Fitting a helical minibinder to an archaeal EVE domain

How do you hold on to a surface made largely of loops, where oily side chains lie among charged ones and exposed backbone? A binder has to cover the oily parts without stranding polar groups that water would otherwise satisfy. That is the problem posed by our target, an EVE domain-containing protein, or possibly one domain of it, from an unclassified Candidatus Bathyarchaeota archaeon.

The target sequence is: MNERYAFIIMIKEKWWNEFRRLNRSGRTTHCYVQGGWAPPKNAKLLFFYVVRPIGEIQGYAEFIERKVGKMEALWKEYRDESCLSDEQYDDLMRGRLNVTFIRFENLWEASKPIPLNNILMLLGINRMSRKGFYIDKVTADKLIEVME

We start from this 93-residue minibinder: MLTEDEKEKLAKKIAVEAVDKLLEEMKNDPKIKALSEDELDDALDLAVNKQKDKFLDDISDQADKIIITAIVDDIVDKLVDFVKGKVSEANSQ

This is the structural model for those sequences.
């Protein structure tokens, strides 16, 4: 069984809304940017948990790859896939040794978002990492089924 | 499936070993002693993720992995000030 089939990624509502807008406008490939080193290293799917006050998984996408490197080099290559402006990127990433770019495609917005309590119950857990975590295919399929 | 005590012990081991590895690198590399607070946070995140990968591959239960990961992240957050204090002590001596 692929234990790292999907990854639950934590995202602020502001950035989630920008990805939704860009995706609806026709852009199909996107890139989530974080300072430093961040998971996932590899996966098939990403699930987007929009942090409080929303507190829901609101969609998923297909993972392409993770890139870790210097902020200028990665921005030069992938800025058109980001939801950040040049100013936002510089302000957020300034001073970091490395930045992490999580590239993804085919973003799908949930018809039925999954609130935190239902996530915890479905996974059989009482707490989640604020930095995200991996789930297996069986769990990912359950999440997709609920979101339809 | 692990007990709550076993999960907590493994999480502490992951976090402490990550911090210990970072502190050992600092003793051997002057560039690491010169890191800013943001750069040190990045180095710690990398060290923690390496230790997570090492130990969690041996855990078969998904819920156990998720809970251990959450506990590790909580412990590391509490240790951040300790690590930064050690860097400050080294730079002042």
């Amino acid at each position: 069984m692929n234990e790292r089939y999907a990854f639950i990624i934590m995202i602020k509502e502001k950035w989630w809304n920008e990805f939704r807008r860009l995706n609806r406008s026709g852009r199909t490939t996107h890139c989530y940017v974080q300072g430093g080193w961040a998971p996932p290293k590899n996966a098939k799917l990403l699930f987007f948990y929009v942090v409080r006050p929303i507190g829901e998984i609101q969609g998923y996408a297909e993972f392409i790859e993770r890139k870790v490197g210097k902020m200028e080099a990665l921005w030069k290559e992938y800025r058109d896939e980001s939801c950040l402006s040049d100013e936002q990127y510089d302000d957020l990433m300034r001073g970091r040794l490395n930045v992490t770019f999580i590239r993804f495609e085919n973003l799908w917005e949930a018809s039925k978002p999954i609130p935190l309590n239902n996530i915890l119950m479905l996974l059989g857990i009482n707490r989640m990492s604020r930095k995200g975590f991996y789930i297996d295919k069986v769990t990912a399929d359950k999440l997709i089924e609920v979101m339809e | 499936m692990l007990t709550e005590d076993e999960k907590e012990k493994l999480a502490k081991k992951i976090a402490v070993e990550a911090v210990d590895k970072l502190l050992e690198e600092m003793k051997n590399d002057p560039k690491i002693k010169a890191l800013s607070e943001d750069e040190l946070d990045d180095a710690l995140d990398l060290a923690v993720n390496k230790q997570k990968d090492k130990f969690l591959d041996d855990i078969s239960d998904q819920a156990d992995k998720i809970i251990i990961t959450a506990i590790v992240d909580d412990i590391v957050d509490k240790l951040v000030d300790f690590v930064k204090g050690k860097v400050s002590e080294a730079n002042s001596q």

Every structure and outcome here is computed, and none is measured. Each candidate is made from the best design so far and compared with it, and edits always refer to the binder.

We begin with Glu39Asp/Leu46Met/Ala63Glu. Per the model, it probably lowers affinity sharply. In the starting design, Glu39 rests on the target's Leu97, Leu46 lies against its Trp37, and Ala63 just brushes its loop from Leu123 to Ile125. The candidate has no reliable pose, so we cannot tell which edit matters, and we keep the start.

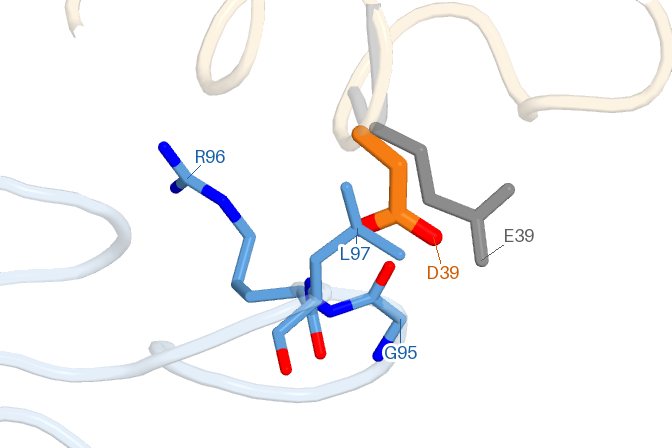
Glu39Asp is laid onto the earlier pose beside the target's Gly95, Arg96 and Leu97, with the old side chain gray, the new one orange and target residues blue. Dashes in these pictures mark polar contacts in a single prediction; the discussion ignores those that don't recur across predictions.

Next is Leu35Ile, predicted to be strongly affinity-reducing. Leu35, in the second helix, leans on the target's Leu97. Isoleucine is just as oily, though it branches nearer the backbone, yet the model cannot place this binder with confidence. The contacts do not explain so large an effect, and we drop the edit.

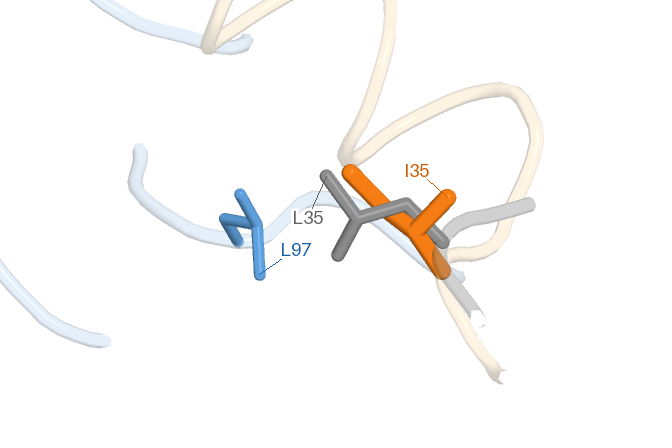
Leu35Ile is laid onto the earlier pose beside the target's Leu97.

With Asn49His, predicted binding is stronger than that of the best design so far. Both side chains reach from the third helix to the target's Trp37. The partner is unchanged, but a histidine ring plausibly offers tryptophan a broader face than a small amide does. We carry His49 forward.

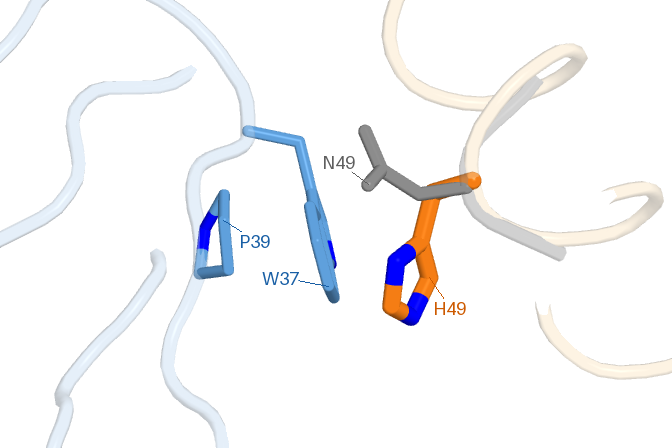
Asn49His is shown with the target's Trp37 and Pro39.

After Leu35Ile/Glu39Arg/Lys65Tyr, modelled binding moves upward. Ile35 now sits against the target's Leu97, which Leu35 only grazes in the preceding design, so isoleucine is acceptable in this setting. The loop residue Arg39 trades Leu97 for the target's Gly95 and Arg96, and hydrogen-bonds to the backbone of its Arg94 and Gly95.

In the fourth helix, Lys65 gives up a salt bridge to the target's Glu3. Tyr65 instead lies against the target's Met1, Phe133 and Tyr134, with a hydrogen bond to the Tyr134 backbone. This candidate cannot divide the credit, and we keep all three edits.

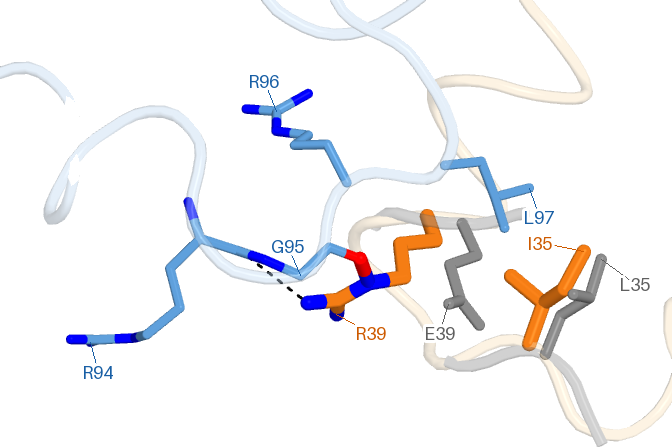
Glu39Arg and Leu35Ile are shown with the target's Arg94, Gly95, Arg96 and Leu97.

Ile66Leu/Ile67Val/Asp74Ala probably lowers affinity a great deal, says the model. Ile66 nestles among the target's Leu123, Ile125, Met128 and Phe133, whereas leucine retains only Leu123 and Phe133. The shorter Val67 loses the target's Arg127 and hardly reaches its Ile125. Ala74 still touches Arg127 but cannot form aspartate's salt bridge. Looser packing and lost charge pairing may both contribute, and we keep none of it.

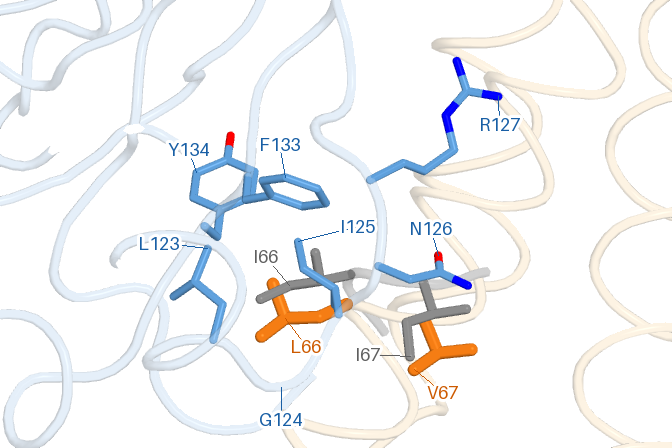
Ile66Leu and Ile67Val are shown with the target's Leu123 through Arg127, Phe133 and Tyr134.

The model classes Tyr65Gln as affinity-reducing. Glutamine gives up the ring's contacts with the target's Met1, Phe133 and Tyr134, along with the backbone hydrogen bond, and merely skims its Asn2. Because this edit comes alone, it is good evidence that the tyrosine contributes, probably by combining a broad surface with hydrogen bonding. Tyr65 stays.

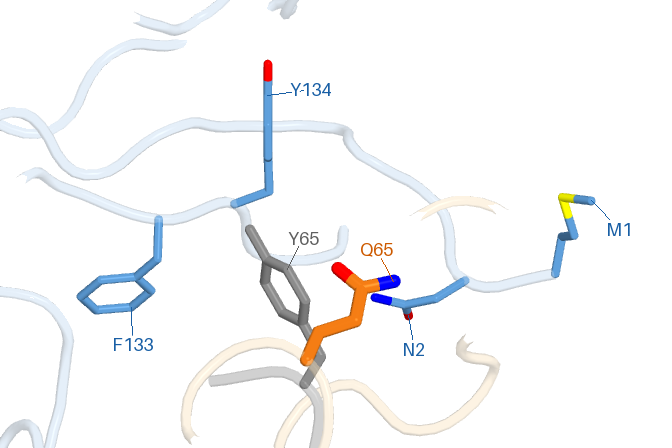
Tyr65Gln is shown with the target's Met1, Asn2, Phe133 and Tyr134.

For Ala63Ile, computed binding is far weaker than that of the best design so far. Ala63 makes only glancing contact with the target's Leu123, Gly124 and Ile125, and the isoleucine version finds no dependable pose. There may be little room beside this loop, which would also fit the earlier candidate containing Ala63Glu. We retain alanine.

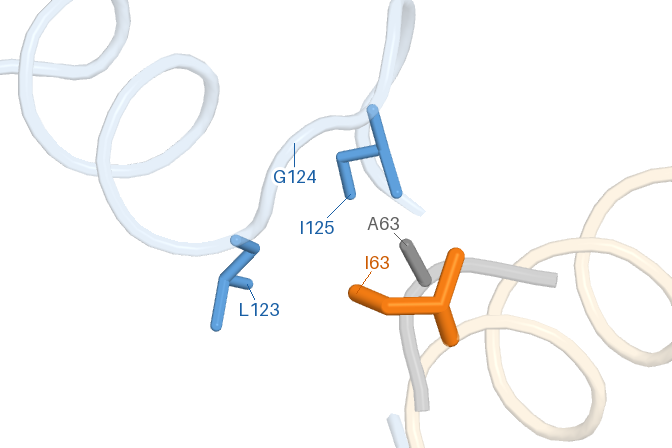
Ala63Ile is shown with the target's Leu123, Gly124 and Ile125.

Ile66Gln sends predicted binding steeply downward. It puts a polar amide where isoleucine meets the target's Leu123, Ile125, Met128 and Phe133, and no convincing complex results. The likely reason is that an amide sheds water there and gets few hydrogen bonds in return. Ile66 remains.

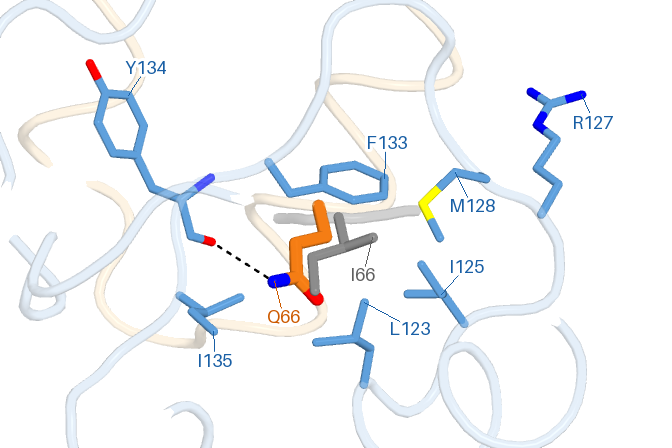
Ile66Gln is shown with target residues including Leu123, Ile125, Met128 and Phe133.

Now consider Leu46Ile/Lys52Arg/Ile71Gly, which the model expects to lower affinity greatly. Beforehand, Leu46 meets the target's Trp37, Lys52 scarcely reaches its Ser129, and Ile71 rests on its Arg127. Glycine removes that last side chain and tends to loosen helices, but without a trustworthy pose we cannot single it out. We set the candidate aside.

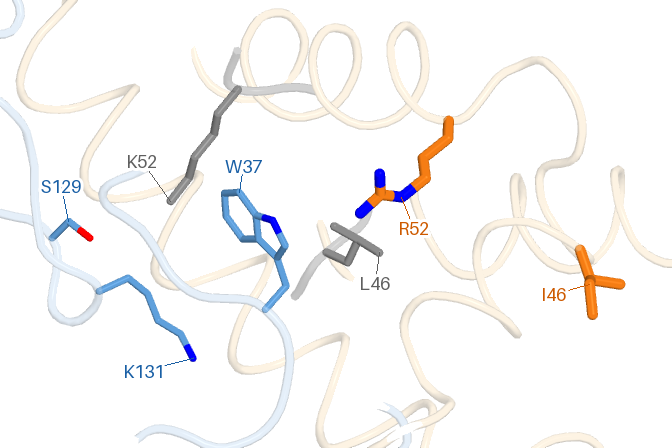
Lys52Arg and Leu46Ile are laid onto the earlier pose near the target's Trp37, Ser129 and Lys131.

Asp42Ser/Gln62Ile/Ile67Ser comes out as strongly affinity-reducing in the prediction. Asp42 pairs with the target's Arg96, Gln62 hydrogen-bonds to its Thr139 and Asp136 backbone, and Ile67 lies on its Ile125 and Arg127. The edits remove a charge, an amide and an oily surface together, and the pose becomes uncertain. Any of them could be responsible, and none is kept.

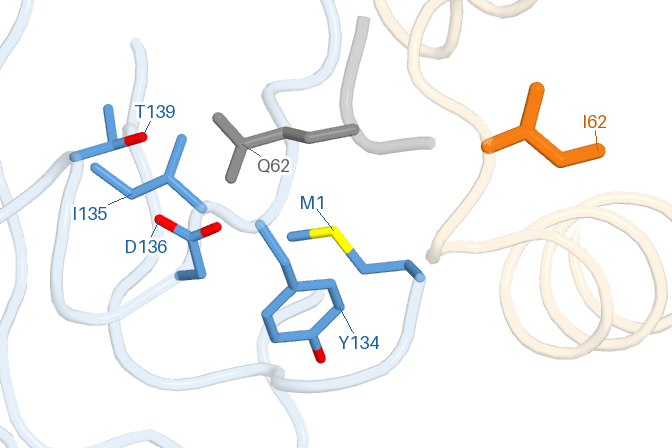
Gln62Ile is laid onto the earlier pose near the target's Met1, Tyr134, Ile135, Asp136 and Thr139.

With Asp73Thr, modelled binding is on par with the best design so far. Threonine preserves the hydrogen bond to the target's Ser129 and touches its Arg130 in place of Lys131. Hydrogen bonding seems to be enough here, without the charge. With nothing gained, we stay with Asp73.

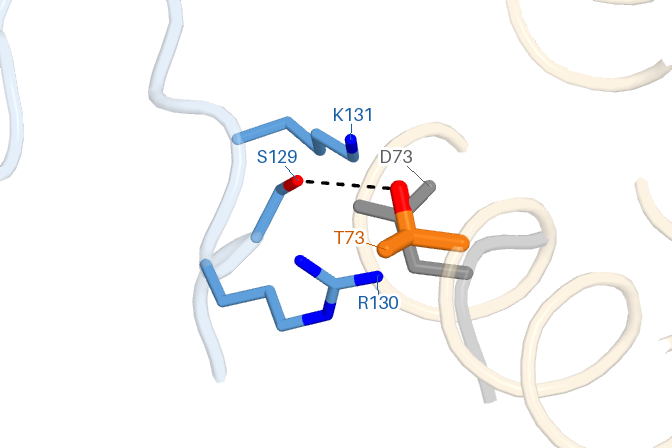
Asp73Thr is shown with the target's Ser129, Arg130 and Lys131.

After Asp53Lys/Ile71Gln/Asp73Gly, predicted binding falls a long way. Lysine puts a positive charge where Asp53 pairs with the target's Arg4, glutamine replaces an oily contact with its Arg127, and glycine has no side chain to offer its Ser129. Each is a plausible cost, but the model gives no firm pose to examine, so we move on without them.

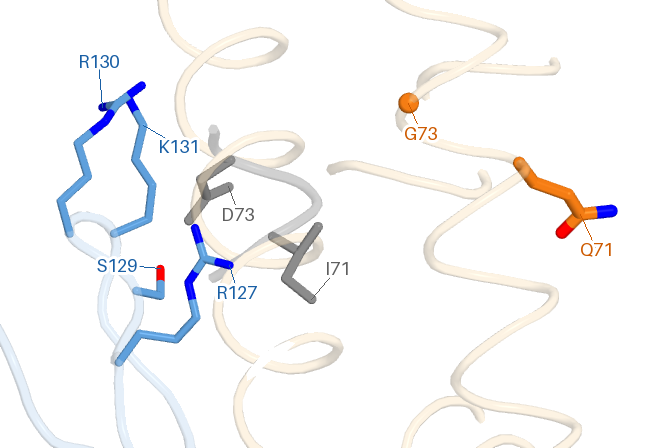
Asp73Gly and Ile71Gln are laid onto the earlier pose near the target's Arg127, Ser129, Arg130 and Lys131.

Per the model, Ser60Ala/Gln62Lys/Ile66Leu probably causes a large loss of affinity. Position 60 stays on the fringe of the target's Met1 and Asn2. Lys62 gains a salt bridge to the target's Asp136 but loses glutamine's hydrogen bonds to that residue's backbone and to Thr139, along with the Ile135 contact. Leu66 again misses the target's Met128. The new salt bridge apparently cannot offset the losses, and we discard the set.

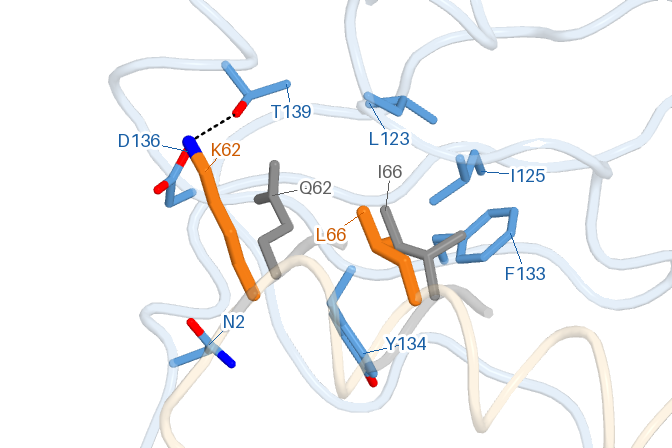
Ile66Leu and Gln62Lys are shown with target residues including Leu123, Ile125, Phe133, Asp136 and Thr139.

His49Glu/Gln62Glu/Tyr65Gln is classed by the model as strongly affinity-reducing. Glu49 still meets the target's Trp37 and Pro39, though without a ring. Glu62 preserves the hydrogen bonds but brings a negative charge close to the target's Asp136. Gln65 again loses the aromatic contacts. The drop is larger than for Tyr65Gln alone, suggesting that one or both glutamates add a cost, and we adopt none of these edits.

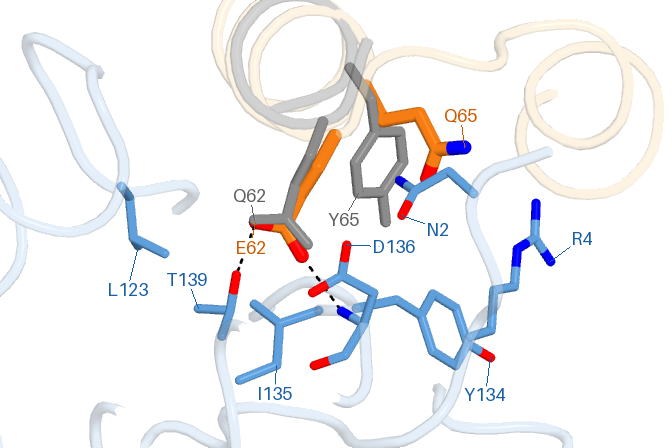
Gln62Glu and Tyr65Gln are shown with target residues including Asn2, Arg4, Tyr134, Asp136 and Thr139.

For Ile35Val/Leu56Phe/Ala70Ser, predicted binding is stronger than that of the best design so far. Val35 stays on the target's Leu97. Where Leu56 only brushes the target's Met1, phenylalanine spreads across its Asn2, Glu3, Arg4 and Tyr134. Ser70 retains alanine's contacts with the target's Arg127 and Met128 and adds hydrogen bonds to both. The binder's Asp57 loses its salt bridge to the target's Arg4, but the larger ring and new hydroxyl may together outweigh that. We keep all three.

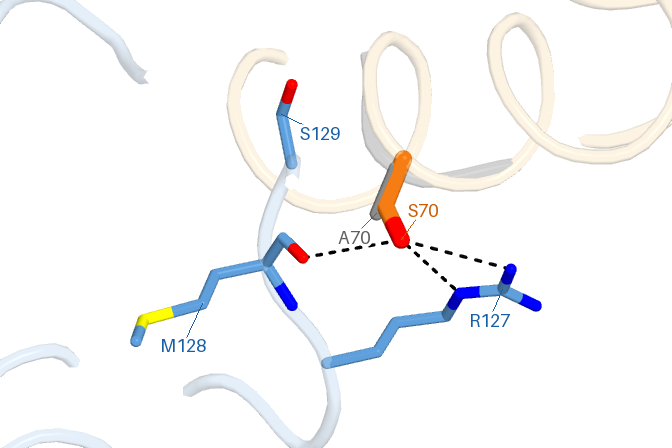
Ala70Ser is shown with the target's Arg127, Met128 and Ser129.

That is the best design overall, with a confidently modelled interface and predicted binding far stronger than the start's. It carries Leu35Val/Glu39Arg/Asn49His/Leu56Phe/Lys65Tyr/Ala70Ser.

Its sequence is: MLTEDEKEKLAKKIAVEAVDKLLEEMKNDPKIKAVSEDRLDDALDLAVHKQKDKFFDDISDQADYIIITSIVDDIVDKLVDFVKGKVSEANSQ

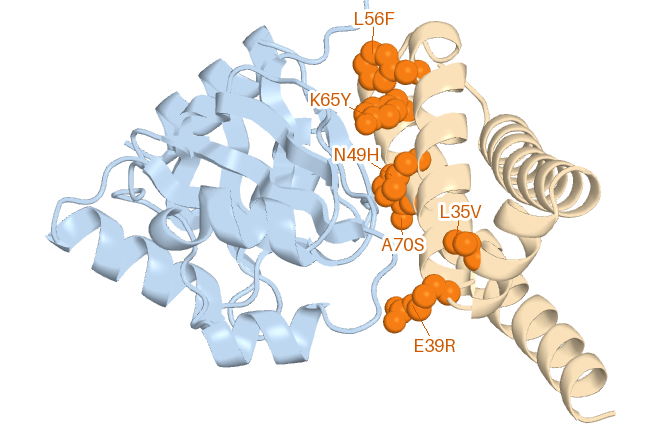
The whole final complex is shown, with the target pale blue, the binder pale orange and side chains that differ from the start as orange spheres.

So what does this target want? The clearest predictions favor isoleucine at binder position 66 for the oily patch around the target's Ile125 and Phe133, a small alanine at 63, tyrosine at 65 against the target's Tyr134, and histidine at 49 on its Trp37. Binder position 73 accepts aspartate or threonine as a partner for the target's Ser129.

On evidence from grouped edits, the predictions also favor a neutral glutamine at binder position 62, phenylalanine at 56, serine at 70, arginine at 39, and oily side chains at 35, 46, 67 and 71. The binder's aspartates at 42, 45, 53, 74 and 77 pair with the target's Arg96, Lys131, Arg4, Arg127 and Arg130, respectively, though none is tested alone.

The predictions argue against bulk at binder position 63, a polar group at 66 and losing the ring at 65, and more tentatively against leucine at 66 or either charge at 62.